Client: The target is a type II toxin-antitoxin system RelE/ParE family toxin from Bacteroidales.

Target sequence: MKRYEVIITENAQQDLRDLSNTIIFEYKSPITAIRYLRGIYDEFRWLQSNAESLKIQTSKSFAKFGFNTRRINYKKMAIIYCVVANIVYIKRVIPAGTINVIK

Starting nanobody, numbered sequentially: EVQLVESGGGLVQAGGSLRLSCAASGSIFDAFFVGWYRQAPGKQRVVVASILMGGIINYSNSVKGRFTISRDNAKNTVYLQMNSLKPEDTAVYYCWLYFLDDSSYWGQGTQVTVSS

Predicted starting complex, target first:
């Protein structure tokens, strides 16, 4: 079975910092807030074995993320990544509704 | 089951520093989230600093630039270095850890009192 190394890019790290700040303030329960963030990291783990099982996105709105990008949704968030050899690069972690709007 | 014990609190004058420790009775290697919370008299318990697995660190705006969270997995301990303390920082400080097996634990708290 093919295995992938997952690398979180600087832009995705910043996206995760921004998201965690938002979630910590919006959720009253610490455990509810952290389970949300944990779900995103669980998707990163899923990619270690499954990164090429999802299709490459062909819509024009994905061109800004680079060549051959793919997508997983988790709750309201889109995880945008690409695969190069055995490496998954997590490009962005952004609200799914913002894909067409961001630059 | 993991037990957490905070220490390092006390009475300090404004402008001073304290270093809080949160010692765990077991390994913290699988802690997905480690955080320091505080509760001032009559207020809700709120997060002041946190580390996510992977090294993402967050601070509340009220402590940013003054507090530093760190973790030492070899000693199973989380730290909060608090500098430039203000009377508004007076609170009971708690650590909270959330683990990959979905378990989570609070410490009993340590009192920090900052006099003007």
């Amino acid at each position: 079975m093919k295995r992938y190394e997952v690398i979180i890019t600087e832009n995705a790290q910043q996206d995760l910092r921004d998201l965690s700040n938002t979630i910590i303030f919006e959720y009253k329960s610490p455990i509810t807030a952290i389970r949300y963030l944990r779900g995103i990291y669980d998707e990163f783990r899923w990619l270690q074995s499954n990164a090429e099982s999802l299709k490459i996105q062909t819509s024009k709105s994905f061109a800004k993320f680079g060549f051959n990008t793919r997508r997983i949704n988790y709750k309201k968030m889109a995880i945008i990544y690409c695969v190069v050899a055995n490496i998954v690069y997590i490009k962005r972690v952004i609200p799914a509704g913002t894909i067409n709007v961001i630059k | 089951e993991v037990q957490l014990v905070e220490s390092g609190g006390g009475l300090v004058q404004a402008g001073g520093s304290l270093r809080l420790s949160c010692a765990a009775s077991g390994s913290i290697f699988d802690a997905f989230f480690v955080g320091w919370y505080r509760q001032a008299p009559g207020k809700q318990r709120v997060v002041v600093a946190s580390i996510l697995m992977g090294g993402i660190i967050n601070y509340s705006n009220s402590v940013k630039g003054r507090f530093t969270i760190s973790r030492d997995n070899a000693k199973n301990t989380v730290y909060l270095q608090m500098n430039s303390l203000k009377p508004e920082d007076t609170a009971v400080y708690y650590c909270w850890l959330y683990f990959l097996d979905d378990s989570s634990y609070w410490g009993q708290g340590t009192q920090v009192t900052v006099s003007s």

Consultant: All structures and binding outcomes here are computed, and none is measured.

Client: The binder's S104, in CDR3, grazes target I31. Would S104Y make the binder better?

Consultant: Probably not; predicted binding looks unchanged. The tyrosine rests against I31, but the binder's Y98 loses that contact and others slip, perhaps cancelling any gain.

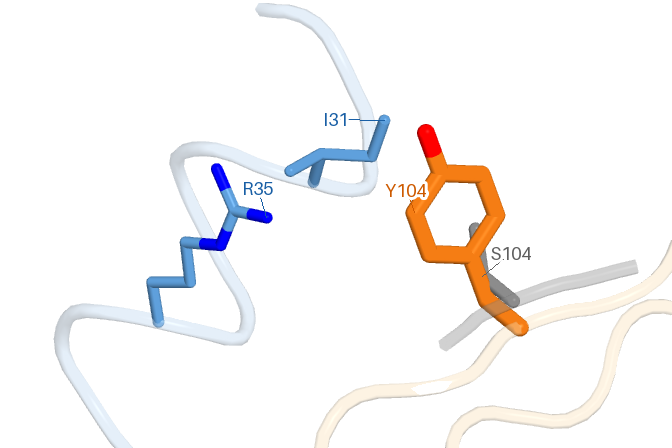
S104Y near target I31 and R35, with the old side chain gray, the new one orange and target residues blue. Each close-up shows one of several predicted models, with close polar atoms joined by dashes; a bond that most other predictions lack is treated as absent in the text.

Client: Y98 in CDR3 lies against target I31, I34 and R35. Is Y98F expected to keep, gain or lose binding?

Consultant: It is likely to keep it. Phenylalanine meets the same residues, so the hydroxyl seems dispensable. The starting design remains the current lead.

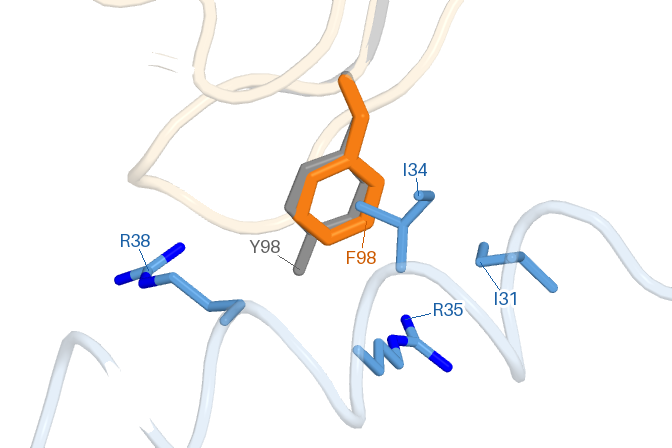
Y98F beside target I31, I34, R35 and R38.

Client: Categorise S50D/Y98M, which replaces that tyrosine and a CDR2 serine just reaching target I24.

Consultant: Strongly affinity-reducing, by prediction, with no reliable binding pose. A charge beside nonpolar I24 could be costly, as could losing the ring.

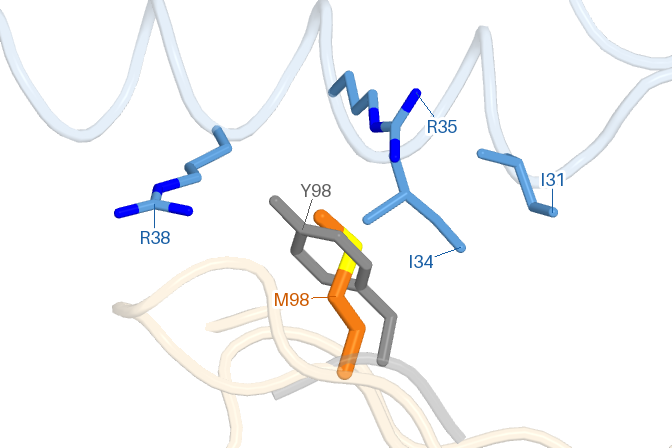
Y98M with target I31, I34, R35 and R38.

Client: F32 in CDR1 covers target I34, L37, R38 and Y41, while N58 in CDR2 touches target N21. Does F32P/N58V impair binding?

Consultant: No, it improves predicted binding and becomes the current lead. Proline retains only I34, but valine adds target F25, and the binder's L52 gains I24 and A33. Better nonpolar packing may explain it, though the replacements are not separated here.

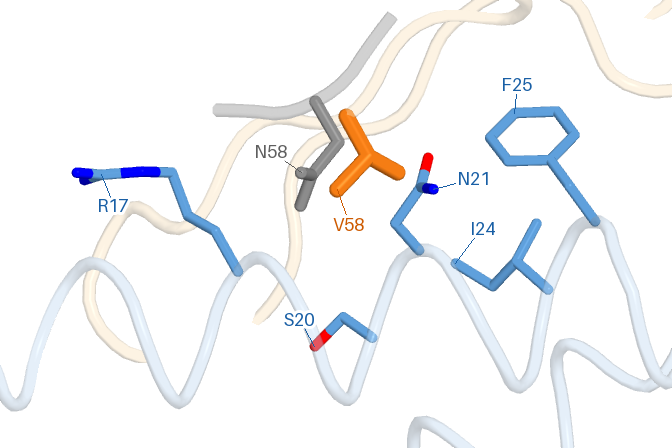
N58V among target R17, S20, N21, I24 and F25.

Client: L52 in CDR2 now contacts target I24, A33 and L37. Should I worry about L52F?

Consultant: Yes, binding is predicted to worsen sharply, and no credible pose emerges. The ring may not fit with the neighbours it has in this design.

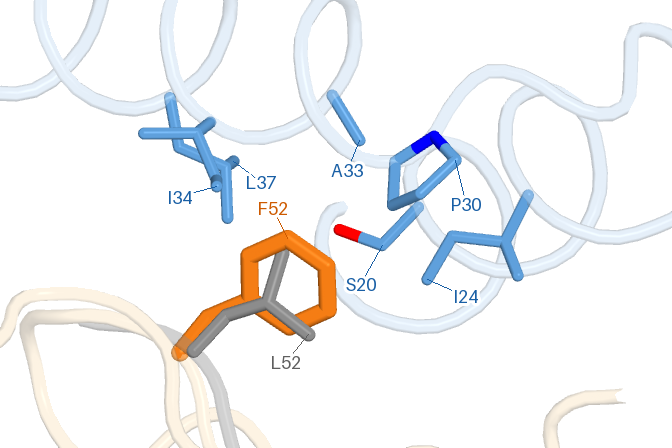
L52F amid target S20, I24, P30, A33, I34 and L37.

Client: F33 in CDR1 sits on target P30 and I34, and the backbone of L100 in CDR3 hydrogen-bonds to target R38. Would F33I/L100F help?

Consultant: Probably not; it looks far worse, with no dependable placement. Isoleucine may cover P30 and I34 less well than a flat ring, but either replacement could be responsible.

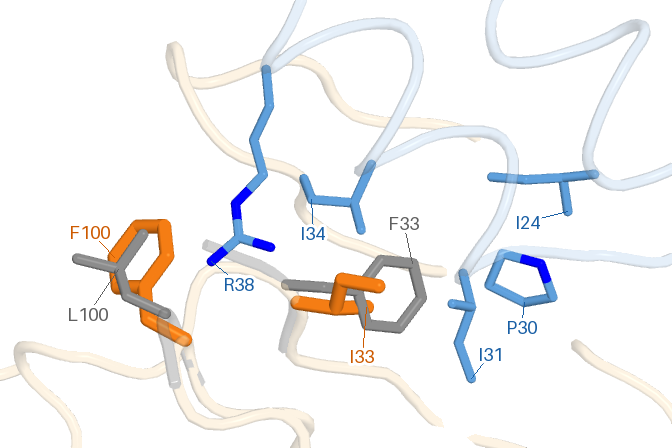
F33I/L100F with target I24, P30, I31, I34 and R38.

Client: With F33 on target P30 and I34, and V58 on target N21 and F25, should F33Y/V58N keep, gain or lose binding?

Consultant: It is likely to lose a great deal. Both positions keep their partners, and asparagine even adds a hydrogen bond to target S20. That bond may not repay the cost of burying a polar group.

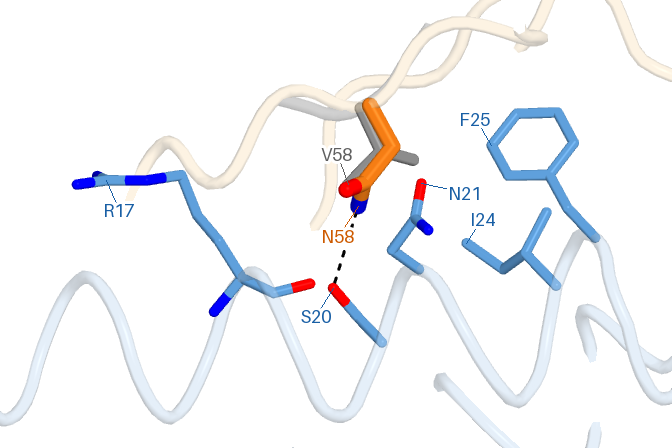
V58N near target R17, S20, N21, I24 and F25.

Client: F33 and L52 cover target I24, P30, A33, I34 and L37; in CDR3, W96 touches I34 and Y98 touches I31 and I34. Categorise F33L/L52A/W96F/Y98W.

Consultant: Heavily affinity-reducing in the prediction, without a trustworthy pose. Reshaping so much of the nonpolar face at once probably spoils its fit.

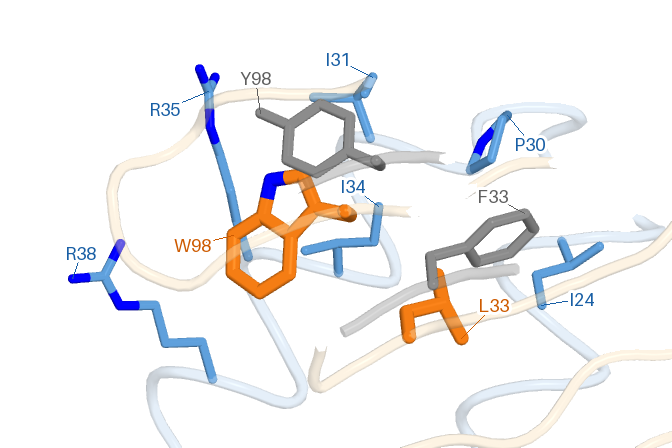
Y98W and F33L beside target I24, P30, I31, I34, R35 and R38.

Client: Does F33Y alone, at the contact with target P30 and I34, impair binding?

Consultant: No; predicted binding stays intact, and the current lead stands. Tyrosine keeps both contacts. This points to V58N as the damaging half of the earlier pair.

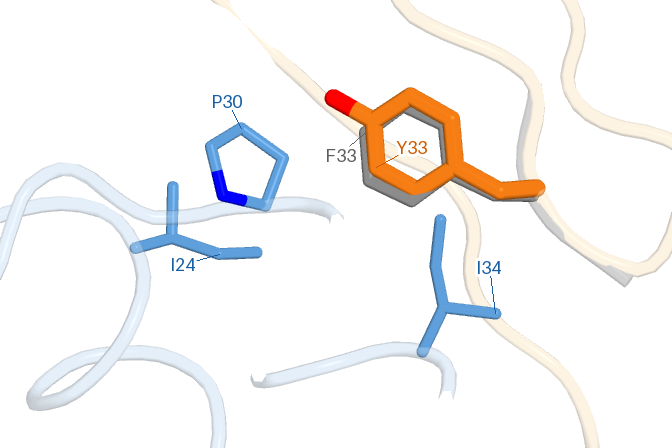
F33Y against target I24, P30 and I34.

Client: G54 in CDR2 only brushes target Y41. Should I worry about G54R?

Consultant: Yes, binding is predicted to worsen. Arginine lies against Y41 but brings its positive charge close to target R45. Repulsion is a plausible cause, and the binder also loses some packing on L16, A33 and I34.

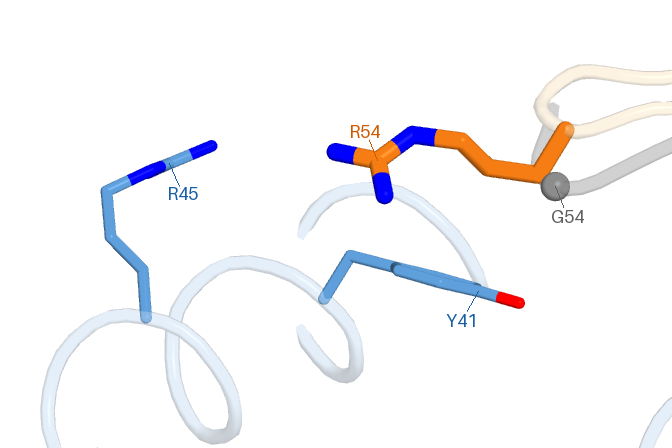
G54R with target Y41 and R45.

Client: F33 and L52 meet the target's nonpolar patch, S50 skims I24, and M53 in CDR2 contacts target L37, R38 and Y41. Would F33L/S50N/L52T/M53H be better?

Consultant: Probably not; it looks much worse and finds no convincing pose. More polar CDR2 side chains may suit this oily surface poorly, though F33L could contribute.

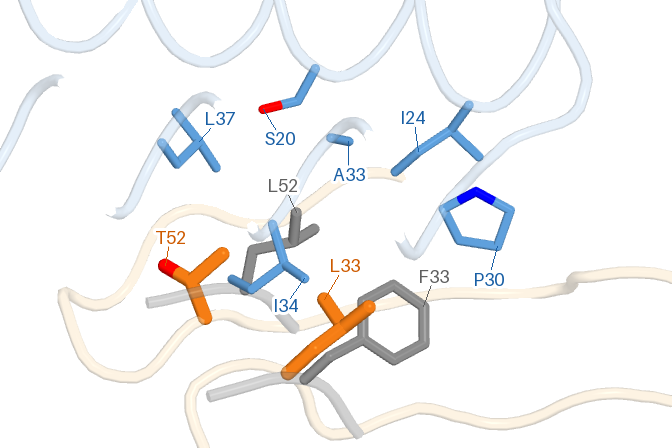
L52T and F33L near target S20, I24, P30, A33, I34 and L37.

Client: I56 in CDR2 rests on target L16, R17 and L37, and L52 shares L37. Is L52Y/I56Y expected to keep, gain or lose binding?

Consultant: It is likely to lose badly, and its placement is uncertain. Two bulky rings with hydroxyls may crowd this part of the interface.

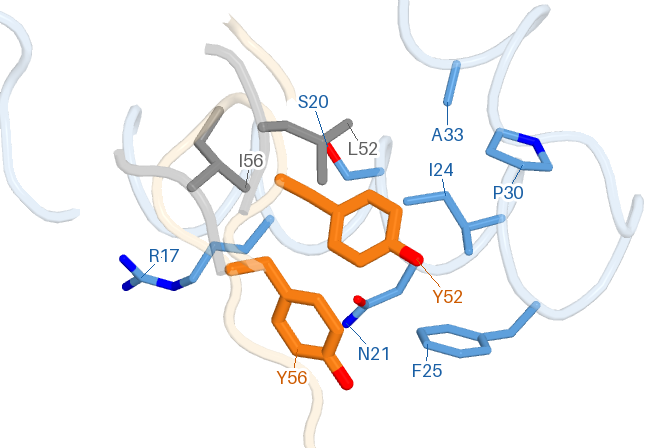
I56Y and L52Y with target R17, S20, N21, I24, F25, P30 and A33.

Client: S50 hardly reaches target I24, and W96 contacts target I34. Categorise S50W/W96F.

Consultant: Predicted to be strongly affinity-reducing. The new tryptophan occupies P30 and I34, and F96 shifts to I31. The binder's F33 leaves P30 for L37 and R38, suggesting that the added bulk displaces useful packing.

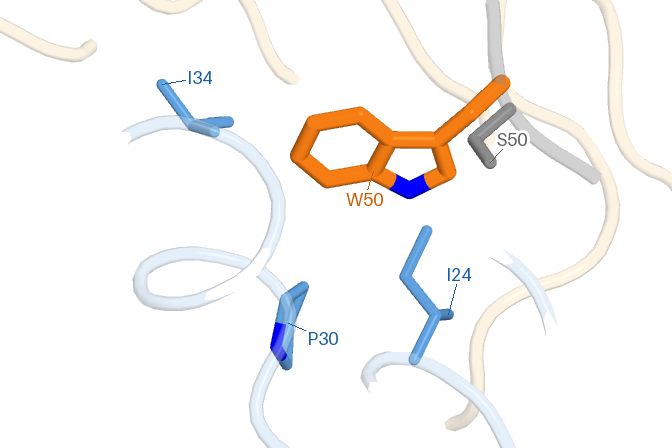
S50W beside target I24, P30 and I34.

Client: L100 bonds to target R38 through its backbone. Does L100D impair binding?

Consultant: No; modelled binding is about the same. Aspartate makes only glancing contact with R38, so the opposite charge brings no evident benefit. The current lead keeps leucine.

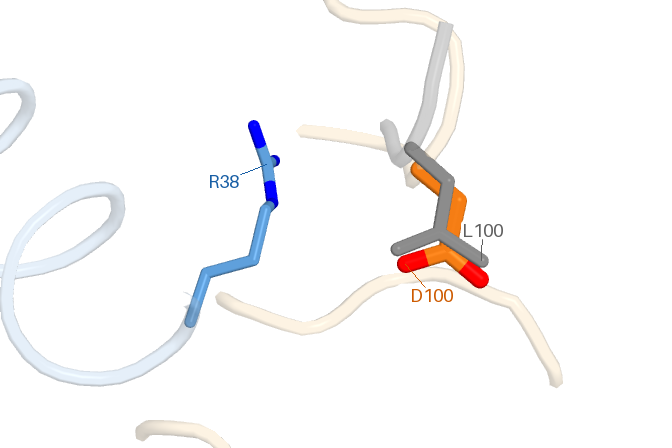
L100D next to target R38.

Client: Y98 touches target I31 and I34, and D102 in CDR3 forms a salt bridge with target R38. Should I worry about Y98K/D102Y?

Consultant: Yes, predicted binding falls steeply, leaving no reliable pose. The pair removes the salt bridge and puts a positive charge by nonpolar residues and target R35. Either could hurt.

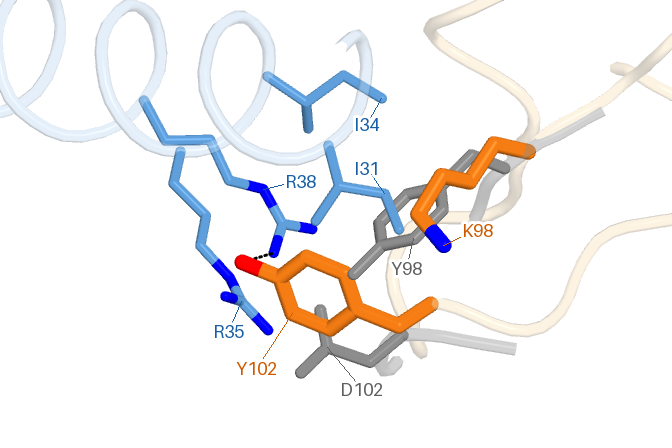
Y98K/D102Y with target I31, I34, R35 and R38.

Client: F33, L52 and I56 pack along the target's helices, and L100 holds target R38 by its backbone. Would F33L/L52D/I56L/L100Y improve things?

Consultant: Probably not; it looks far worse, with no settled pose. Burying aspartate among I24, A33 and L37 is my main suspect, though nothing isolates it.

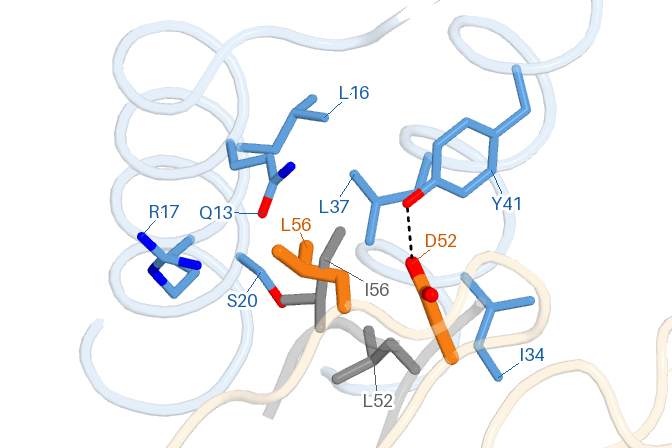
I56L and L52D among target Q13, L16, R17, S20, I34, L37 and Y41.

Client: In CDR2, G55 has no steady partner, I57 grazes target R17, and V58 meets N21 and F25; L100 bonds to R38. Should G55I/I57T/V58I/L100D keep, gain or lose binding?

Consultant: It is likely to lose binding. I55 reaches target Y41, T57 still grazes R17, I58 spreads onto R17, S20 and I24, and D100 forms a salt bridge with R38. However, the binder's L52, M53 and I56 lose A33, Y41 and L16 respectively, which may outweigh those additions.

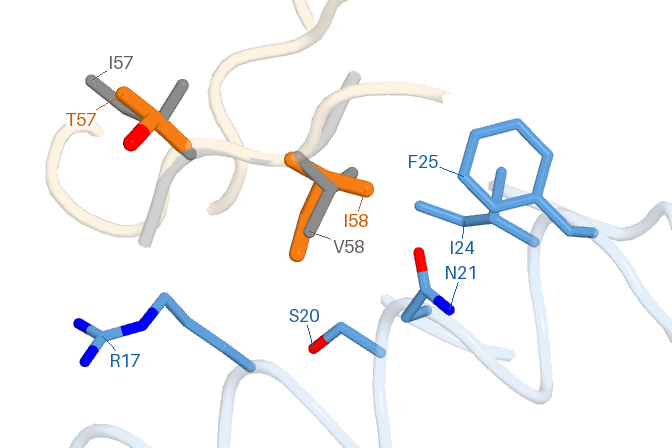
V58I and I57T near target R17, S20, N21, I24 and F25.

Client: P32 touches target I34, F33 touches P30 and I34, L52 touches I24, A33 and L37, and G55 has no steady contact. Categorise P32F/F33Y/L52F/G55I.

Consultant: Affinity-enhancing, by prediction, and it becomes the current lead. F32 regains target L37, R38 and Y41, Y33 stays on I34, F52 adds S20 and I34, and I55 meets Q13. Since L52F fares so poorly alone, its ring probably depends on the accompanying replacements, though which ones is unclear.

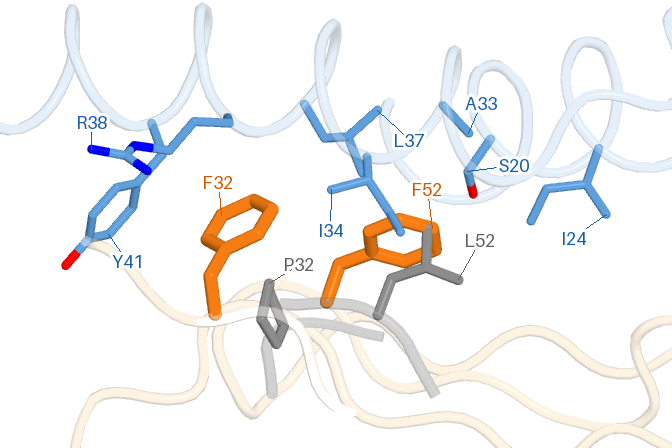
L52F and P32F with target S20, I24, A33, I34, L37, R38 and Y41.

Client: W96 still leans on target I34. Does W96T impair binding?

Consultant: No, it improves predicted binding and becomes the current lead. Threonine has no steady target contact, so the contacts do not explain the gain. Removing bulk might let neighbouring rings settle.

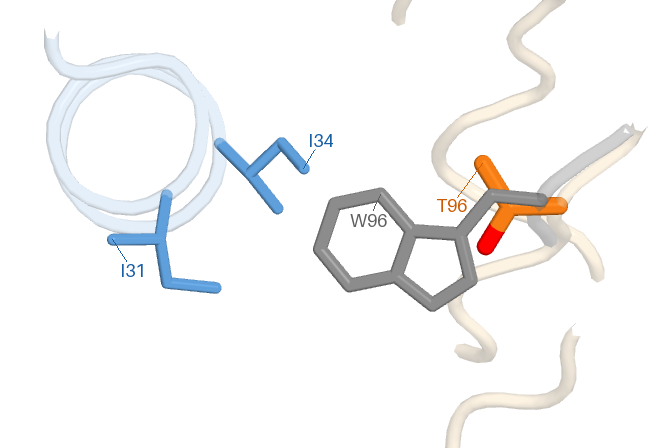
W96T near target I31 and I34.

Client: Which design is best overall?

Consultant: That one, which is predicted to bind far better than the start, with a confidently modelled interface. It carries F33Y/L52F/G55I/N58V/W96T, with position 32 back to phenylalanine.

Best sequence: EVQLVESGGGLVQAGGSLRLSCAASGSIFDAFYVGWYRQAPGKQRVVVASIFMGIIIVYSNSVKGRFTISRDNAKNTVYLQMNSLKPEDTAVYYCTLYFLDDSSYWGQGTQVTVSS

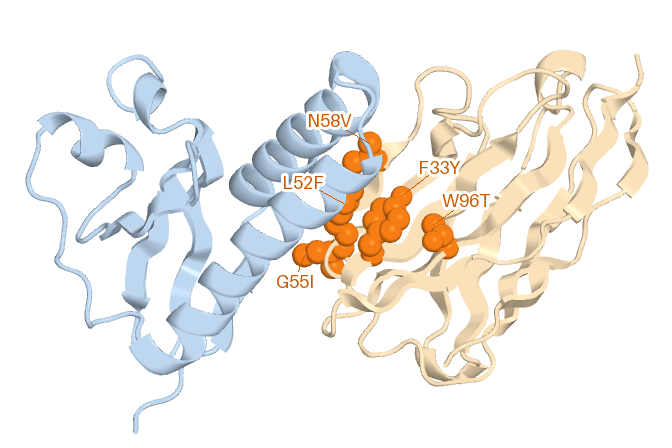
The whole final complex, with the target pale blue, the binder pale orange and side chains differing from the start as orange spheres.

Client: What does this target want from a binder?

Consultant: The predictions favor nonpolar coverage of its helical face. The binder's aromatic F32, Y33, F52 and Y98 gather around target I34, with F32 and F52 also covering L37. In CDR2, hydrophobic M53 lies on target L16, L37, Y41 and F44, I55 on I8 and Q13, and I56 on Q13, L16 and R17. Position 58 seems to prefer valine to asparagine. Framework Y37, V47 and S60 cover the target's I24, F25 and P30 patch. Target R38 takes a salt bridge from acidic D102 and a backbone hydrogen bond from L100, while binder position 96 does better with small threonine than tryptophan.

The predictions argue against positive charge at binder position 54, near target R45. Less certainly, because these come only in combinations, they disfavor replacing the small serine at 50, polar side chains at 52, and losing the rings at 33 or 98. Phenylalanine at 52 is favored only with suitable neighbours, and extra contacts alone do not guarantee better predicted binding.